Client: I need a small protein that binds a SnoaL-like domain-containing protein from Actinomycetota. What makes its surface hard to bind?

Consultant: The site mixes opposites. Greasy residues such as V15, L23, L51, L55 and L64 lie close to the tryptophans W63 and W67, yet charged groups surround them: R18 and R77 on one side of the ledger, D24, D29, D30, E56 and D58 on the other. A binder has to bury nonpolar side chains without stranding a charge. Everything we discuss is computed, not measured: the complexes are predicted, and binding is inferred from those models and how convincing their interfaces look.

Client: Here are the sequences I have.
Target: MDDRVRVVLDVIQAVQDRDAETLDRLYHDDLEFREPPSLPYGGDLEGKAVLQEQLESDPQRTWLGTWGPLQPTEAERRFDPRVVAVNGDEVVVKYWMRGVGPDGERFESEVLGLYEVRDGKFARAQMFHFDTAAMVEFLNRAR
Starting binder, 65 residues: MKKLNVDREKIIKILKKFKKYDPDLLKNSFVRFFLLLYVIEYKKKNGIKSDASDVLEKLIDEVLS

A model of the two together, with the target as the first chain:
């Protein structure tokens, strides 16, 4: 297995397992995320560390504040990742974003993550959704 | 993560913001997971040897008391 692929898969596993020490070891100091602009947590995240954005921003505008309440169990947190492409430092993984709203409505949608590994660390993630409109509609109902 | 600028007061401010917004979020495993990443950096900067989970619990208890 390519070492860059292993870094990406280990990060995904650490997120599922809530393994903060593994993430701390594998995150690049300059890690950045790009999310679709139509999502509550999308838009311009230039030059900021992912953790700083998640903890210091308005919770309604962060991935953490948006999905945290919607993923109460392992069933919602499971990504089921599959590597679909590798090109140099870039790795593409298909996975599932899952959630459940306060009324019990379940949601799931396919996601492609375009990830970059630099200096043996997880450095960048750009996220593409199969149906961003459906996700926005679910998030609006679940608020 | 060398871009995280953490001290005790910043962590307390974040915890108070979550408490004001929705205190049940402080019990959510996903929220606590991200808070632990912040606590790990705080521990490194201050030479704290206690488990990150124990440090976080003490700070949460302080905010909720």
């Amino acid at each position: 297995m390519d070492d860059r692929v292993r870094v990406v898969l280990d990060v995904i596993q650490a997120v599922q397992d809530r393994d903060a020490e593994t993430l701390d070891r594998l995150y690049h100091d300059d890690l950045e995320f790009r999310e679709p602009p139509s999502l509550p947590y999308g838009g311009d995240l230039e030059g900021k560390a992912v953790l700083q954005e998640q903890l210091e921003s308005d919770p309604q505008r962060t991935w953490l504040g948006t999905w945290g309440p919607l993923q109460p169990t392992e069933a919602e947190r499971r990504f089921d990742p599959r590597v679909v492409a590798v090109n140099g430092d870039e790795v593409v993984v298909k996975y599932w974003m899952r959630g459940v709203g306060p009324d019990g409505e379940r949601f799931e949608s396919e996601v492609l993550g375009l990830y970059e590994v630099r200096d043996g660390k997880f450095a960048r993630a750009q996220m593409f959704h199969f149906d961003t409109a459906a996700m926005v509609e679910f998030l609006n109902r679940a608020r | 993560m060398k871009k995280l600028n953490v001290d005790r007061e910043k962590i307390i401010k974040i915890l108070k913001k979550f408490k004001k917004y929705d205190p049940d979020l402080l019990k959510n495993s996903f929220v606590r997971f991200f808070l632990l990443l912040y606590v790990i950096e705080y521990k490194k900067k201050n030479g704290i040897k206690s488990d990150a989970s124990d440090v976080l619990e003490k700070l949460i208890d302080e905010v909720l008391s």

Consultant: That binder is the first parent. Its predicted placement on the target is not reliable, so for now we can't say what its residues touch.

Client: Then take E41, in the binder's helix 3, contacts unknown. Would ordering E41R give me a better binder than I have now?

Consultant: No, a worse binder is predicted, and the parent stays. R41 has no reliable placement either. The replacement reverses a charge, but no contact shows why that hurts.

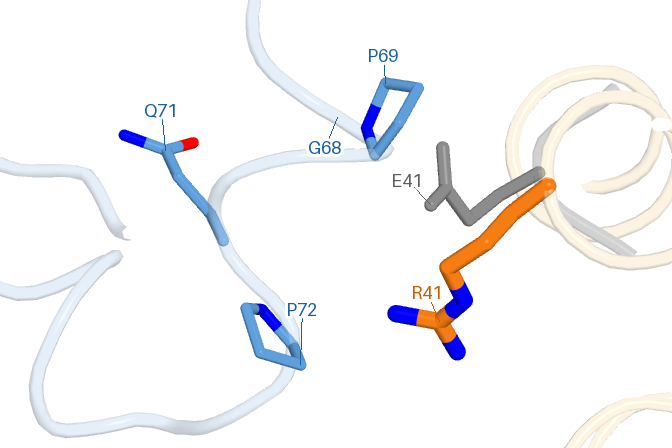
The E41R replacement, with the old side chain gray, the new one orange and target residues G68, P69, Q71 and P72 blue; the old binder is laid onto the new pose. Throughout, dashed lines are the polar contacts of just the one model drawn; some don't hold up in repeat predictions, and the text doesn't count them.

Client: Next, a double replacement: K2E in the N-terminal loop and F33A in helix 3. Neither old residue has a known partner. Does the variant bind the target more tightly than the parent?

Consultant: No, less tightly, according to the prediction, so neither is kept. One replacement flips a charge and the other removes an aromatic ring. With no trustworthy pose and both made together, the loss can't be assigned to either.

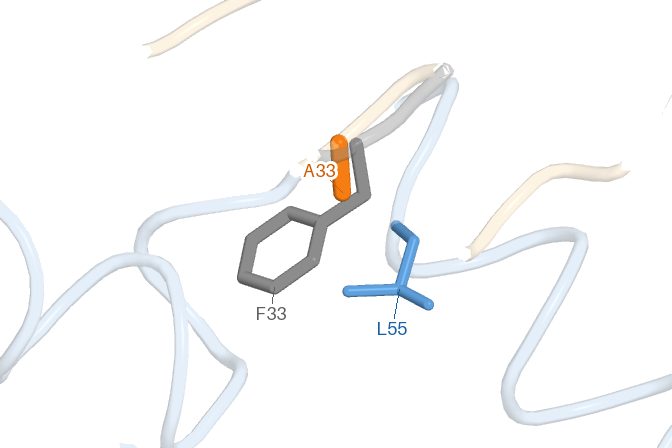
The F33A replacement near target residue L55, with the old binder laid onto the new pose.

Client: Position 33 alone, then: F33N, again with no established contacts for F33. Does it lose or gain affinity relative to the parent?

Consultant: It is predicted to lose affinity, and F33 remains. N33 settles into no dependable position. Asparagine is smaller and polar, which may suit a greasy surface poorly, though the model can't confirm that F33 faces one.

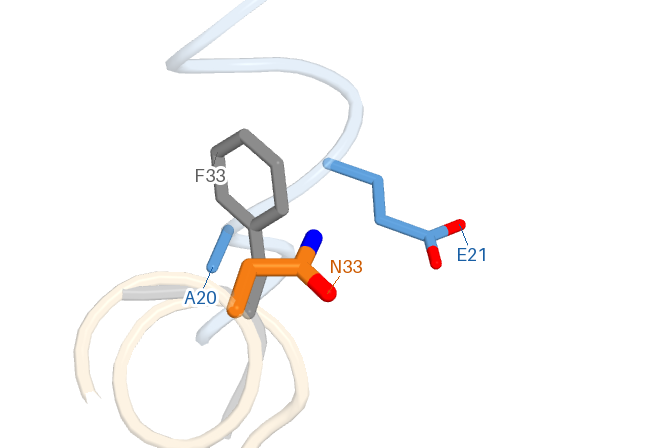
The F33N replacement beside target residues A20 and E21, with the old binder laid onto the new pose.

Client: Here's a statement: F33V with Y38L, both in helix 3, would impair recognition of the target. True? The old contacts are still undefined.

Consultant: Not true; predicted recognition holds about steady. That is no gain, so the parent is unchanged. Both new residues are nonpolar, but their contacts remain unresolved, and one could be masking the other.

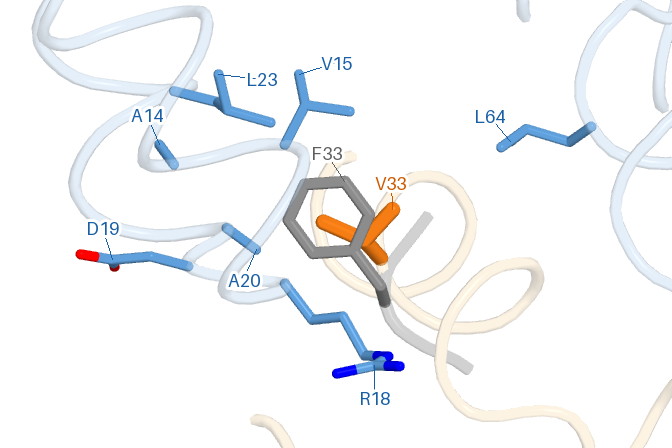
The F33V replacement among target residues A14, V15, R18, D19, A20, L23 and L64.

Client: Would K10M, in helix 1, be considered an affinity-maturing change? I can't name a partner for K10.

Consultant: No, it is expected to erode affinity, so K10 stays. The replacement gives up a positive charge for a nonpolar chain. That charge may matter on a target with so many acids, but this pose is too uncertain to name a partner.

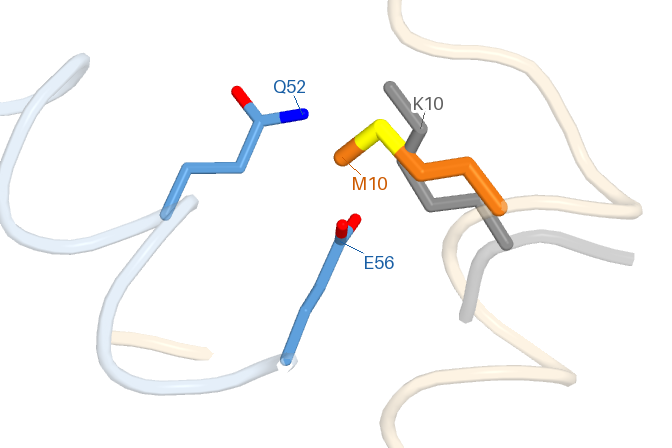
The K10M replacement near target residues Q52 and E56.

Client: How would L35S, in helix 3, change the interaction with the target? L35's role is equally unclear.

Consultant: The prediction is that it would weaken it, and L35 is retained. Serine is shorter and polar, so lost nonpolar bulk is a plausible cause, but no contact of S35 can be relied on.

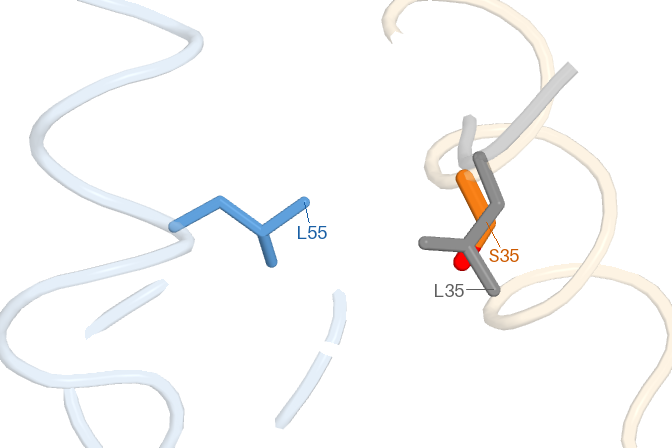
The L35S replacement near target residue L55.

Client: Would F34L plus K44Y, two more helix 3 positions without assigned contacts, give me a better binder than the parent?

Consultant: No, a worse one, as modelled; both are dropped. One replacement loses an aromatic ring, the other a positive charge. The variant has no firm pose, and nothing here separates the two effects.

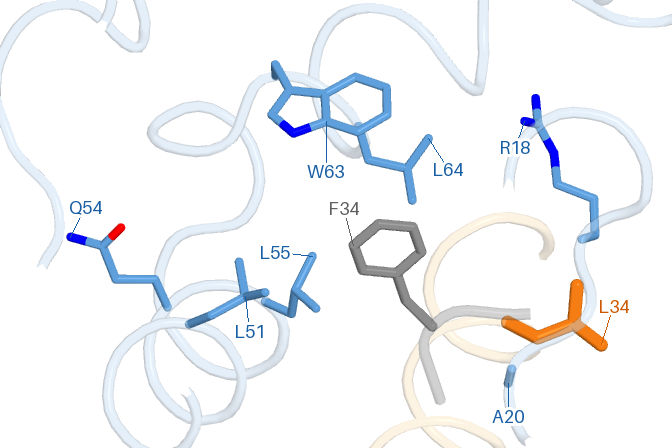
The F34L replacement among target residues R18, A20, L51, Q54, L55, W63 and L64.

Client: Back to E41, still without a known partner. Does E41Y bind more tightly than the parent does?

Consultant: No, less tightly, by prediction, and E41 is kept. An aromatic fares no better than arginine did. Both replacements remove the negative charge, but whether that is the cause stays open, because Y41's surroundings are unresolved.

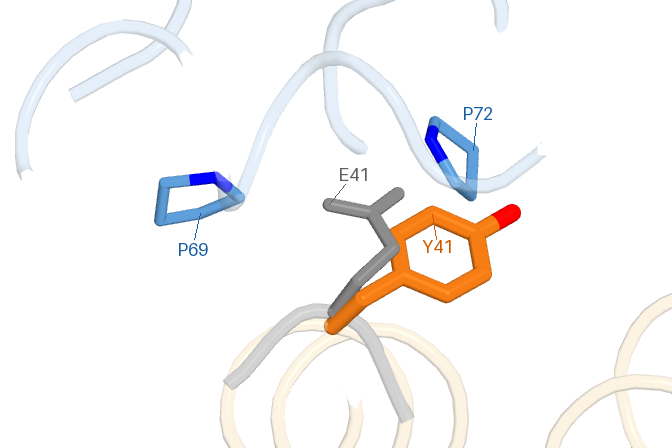
The E41Y replacement near target residues P69 and P72, with the old binder laid onto the new pose.

Client: And K10 again, whose contacts we still lack: would K10Y lose or gain affinity?

Consultant: It would lose affinity, the model suggests, so the lysine stays. Methionine and tyrosine both remove the positive charge here, and both come out behind. That pattern fits a useful charge, though Y10 has no dependable pose to prove it.

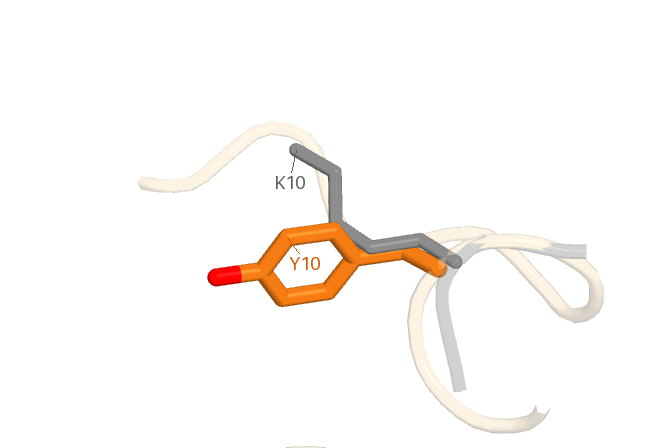
The K10Y replacement, with the old binder laid onto the new pose and no target residue close enough to be drawn.

Client: Another statement: F33M would impair recognition of the target. True? F33 still has no assigned contacts.

Consultant: Not true; recognition is predicted to improve, and by a wide margin. F33M is carried forward into a new parent. The interface now resolves: M33 lies against the target's V15, R18, A20 and L23. Methionine is long, flexible and nonpolar, which probably lets it fill this mostly greasy patch.

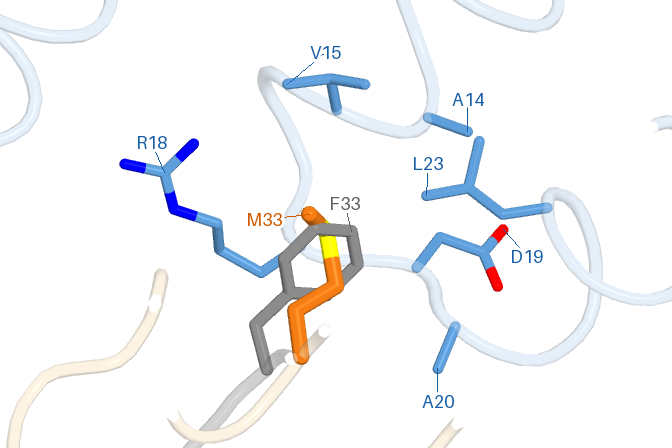
The F33M replacement among target residues A14, V15, R18, D19, A20 and L23.

Client: With a believable pose, I can ask about contacts. F30, in helix 3, sits against the target's R18, W63 and L64. Would F30I be an affinity-maturing change?

Consultant: No, it is predicted to erode affinity, and F30 stays. I30 keeps R18 and W63 but gives up L64. The bond from K2's backbone to the target's D29 also goes. The smaller side chain probably covers less of the greasy surface.

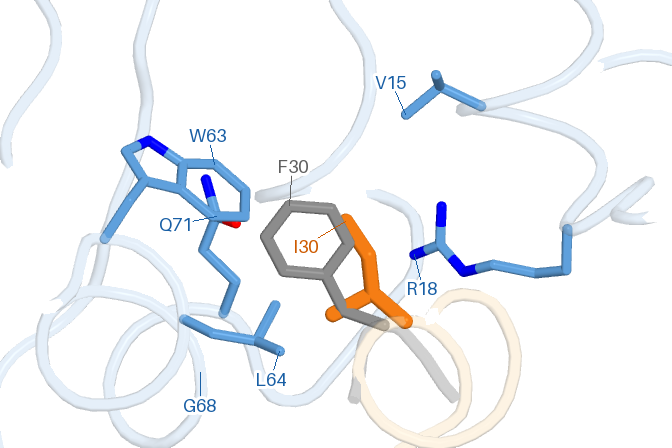
The F30I replacement among target residues V15, R18, W63, L64, G68 and Q71.

Client: Now S29G together with M33F. S29 hydrogen-bonds to the target's R18 and R77, and M33 packs against V15, R18, A20 and L23. How would the pair change the interaction?

Consultant: It would weaken it greatly, the prediction says; the parent keeps S29 and M33. The binder takes a different pose, in which G29 makes only slight contact with Q52 while F33 moves to L55, L64 and G65. Glycine has no side chain to bond the arginines, but the two changes can't be judged apart.

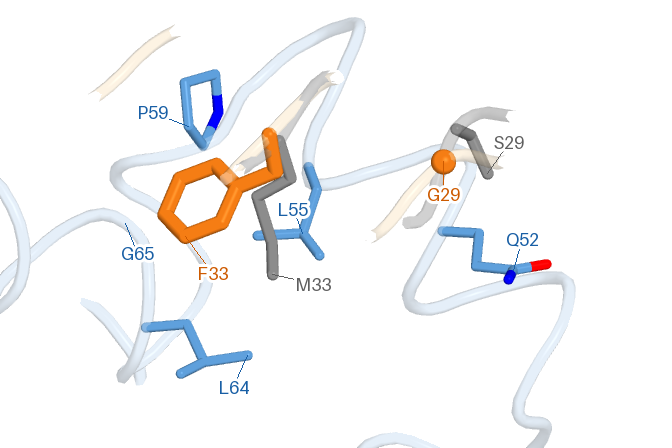
The S29G and M33F replacements near target residues Q52, L55, P59, L64 and G65, with the old binder laid onto the new pose.

Client: K17, in helix 1, hydrogen-bonds to the backbone of the target's E56 and lies against P59. Would ordering K17E give me a better binder?

Consultant: No, a far worse one is predicted, and K17 remains. The variant loses its convincing pose altogether. Swapping a positive charge for a negative one near the acids E56 and D58 is the likely problem.

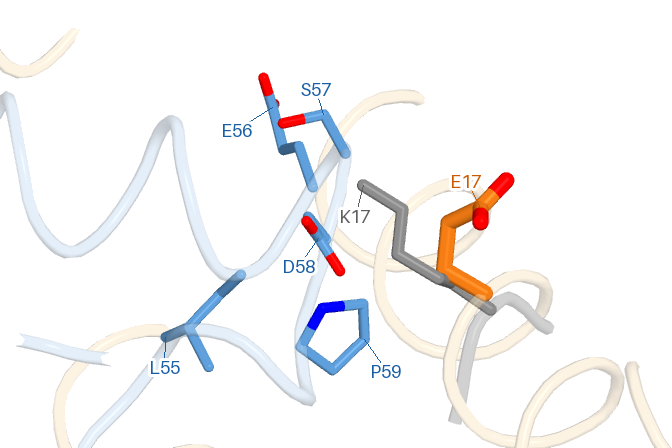
The K17E replacement among target residues L55, E56, S57, D58 and P59.

Client: Next, L25Y in helix 2 with F30L in helix 3. L25 touches the target's G68 and P69; F30 touches R18, W63 and L64. Does this variant bind more tightly than the parent?

Consultant: Yes, more tightly, by prediction, and both replacements join the parent. Y25 packs on P59, G65 and P69 and hydrogen-bonds to G65's backbone. L30 holds R18, W63 and L64, and adds G68. Elsewhere, K17 gains bonds to the backbones of L55 and S57, and Y21 gains one to D58. Tyrosine's mix of ring and polar group may suit its spot, but the gain belongs to the pair.

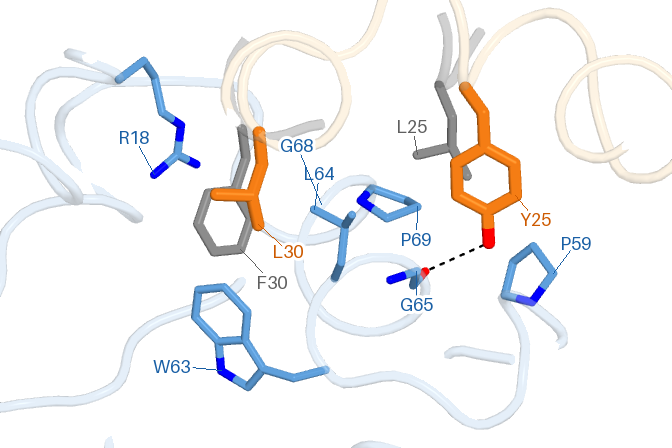
The L25Y and F30L replacements among target residues R18, P59, W63, L64, G65, G68 and P69.

Client: F34, in helix 3, packs against the target's L51, Q54, L55, W63 and L64. Does F34Y lose or gain affinity?

Consultant: It loses a great deal, according to the model, so the phenylalanine stays. Y34 keeps Q54, L55 and L64 but drops L51 and W63. At the N-terminus, the backbone bonds from M1 to D24 and from K2 to D29 vanish, as does M1's packing on Y27. The added hydroxyl is probably unwelcome in so nonpolar a pocket.

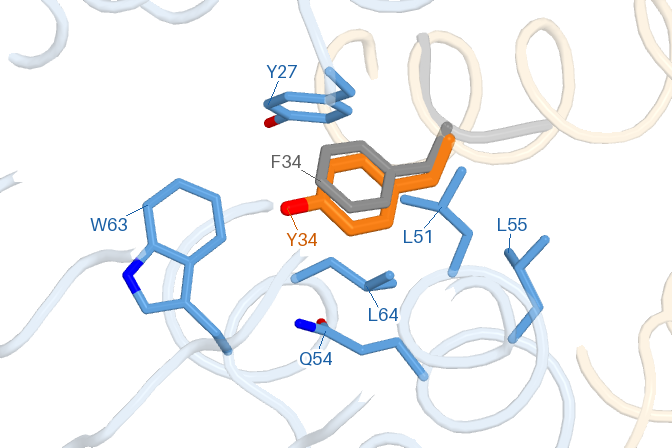
The F34Y replacement among target residues Y27, L51, Q54, L55, W63 and L64.

Client: A statement about L35, which packs on the target's L55: L35A would impair recognition. True?

Consultant: True; recognition is predicted to be badly impaired, and L35 stays. A35 leaves the complex without a convincing pose. Lost nonpolar bulk is the likely cause, as it may be for serine, though one contact hardly accounts for so large a drop.

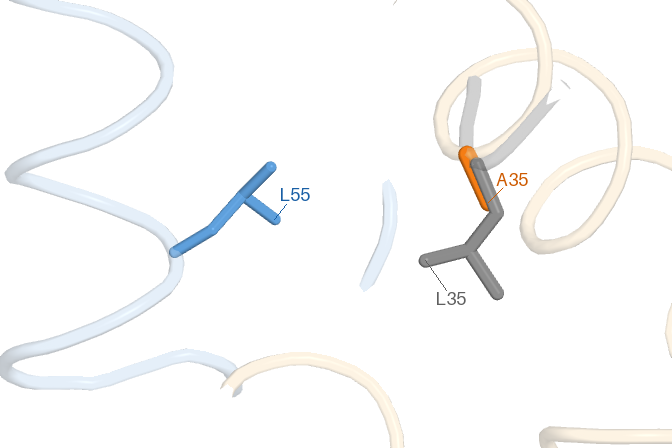
The L35A replacement near target residue L55.

Client: S29 still hydrogen-bonds to the target's R18 and R77. Would S29D count as affinity-maturing?

Consultant: No, predicted affinity stays about flat, and the parent keeps serine. D29 forms a salt bridge with R77 and still packs on R18, but no longer hydrogen-bonds to it. The gain in charge pairing and the lost bond plausibly cancel.

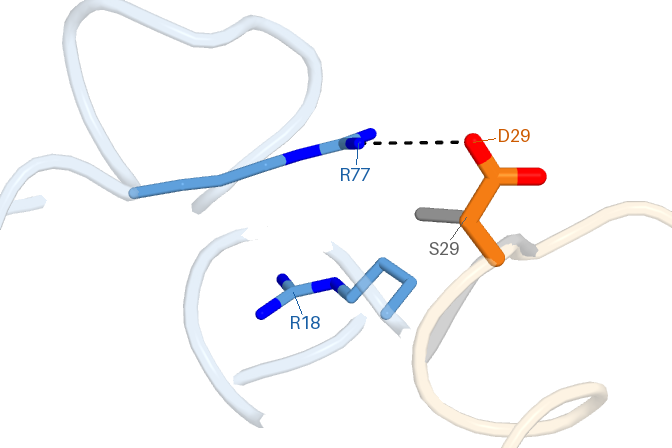
The S29D replacement beside target residues R18 and R77.

Client: Now M1R in the N-terminal loop with Y25A in helix 2. M1's backbone bonds to the target's D24 while its side chain packs on Y27 and L51; Y25 packs on P59, G65 and P69 and bonds to G65's backbone. How would the pair change the interaction?

Consultant: It would weaken it severely, as predicted, so neither is adopted. R1 gains a salt bridge with D30, but A25 keeps no lasting contact. K2's backbone bond to D29, K3's packing on D29 and L4's packing on L51 go too. One new charge pair probably can't repay so much lost contact, though the two replacements aren't separable.

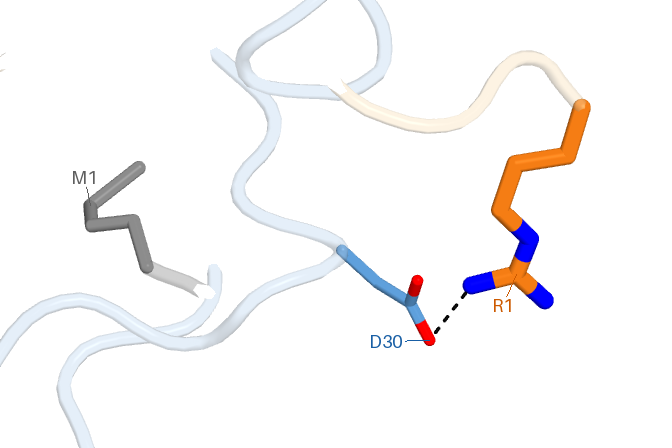
The M1R replacement near target residue D30, with the old binder laid onto the new pose.

Client: Y21, in helix 1, hydrogen-bonds to the target's D58 and packs on D58, P59 and Q60. Would Y21A give me a better binder?

Consultant: No, a worse one is predicted, and Y21 stays. A21 touches only P59. F18 picks up L64 and L30 picks up W67, but K3 loses D29 and K17 loses its bond to L55's backbone. Alanine lacks both the ring and the polar group, which probably outweighs those gains.

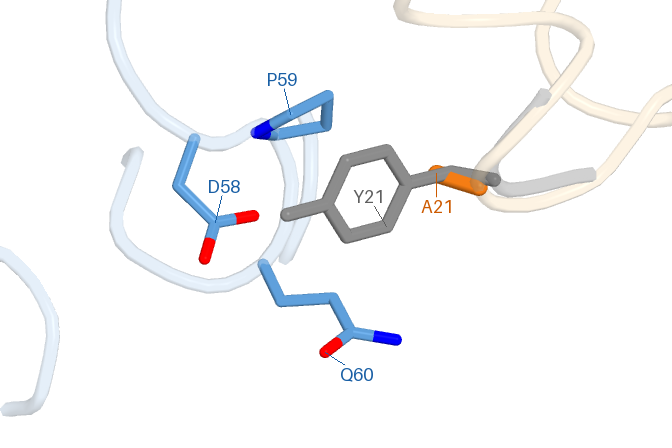
The Y21A replacement beside target residues D58, P59 and Q60.

Client: So which design is best overall?

Consultant: The parent carrying F33M, L25Y and F30L, predicted to be far better than the starting binder, with a confident interface. Whether it really binds is unknown.
Final binder: MKKLNVDREKIIKILKKFKKYDPDYLKNSLVRMFLLLYVIEYKKKNGIKSDASDVLEKLIDEVLS

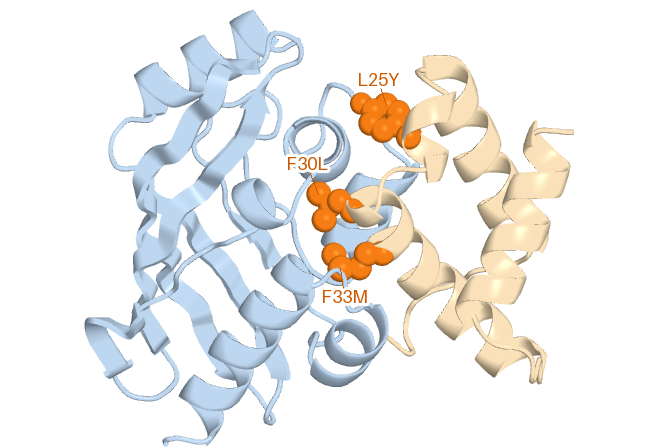
The whole final complex, with the target pale blue, the binder pale orange and the side chains that differ from the start shown as orange spheres.

Client: What, then, does this target want from a binder?

Consultant: The predictions favor a nonpolar core from helix 3, ringed by well-placed charges. At 33, they favor methionine against V15, A20 and L23; alanine, asparagine and phenylalanine all fall behind, the first and last in double replacements, and valine, also paired, only ties with the original phenylalanine. At 34, phenylalanine suits the pocket of L51, L55, W63 and L64, and tyrosine's extra polarity is best avoided. At 35, leucine is favored over serine or alanine. At 30, leucine belongs to the improving pair, while isoleucine trails phenylalanine.

Around that core, lysine is favored at 17, where it bonds to the backbones of L55, E56 and S57; avoid an acid there. Keep lysine at 10 too: in the final model it forms a salt bridge with E56, which fits the losses with methionine and tyrosine. Tyrosine at 21 reaches D58, and tyrosine at 25 serves P59, G65 and P69, though its own share of the gain was never isolated. Position 29 needs a partner for the arginines, and serine and aspartate serve about equally.

Keep E41 as well, though its contacts don't explain why. Above all, don't trade broad nonpolar contact for a single new charge pair: the one variant that did so fared badly, even if its two changes can't be told apart.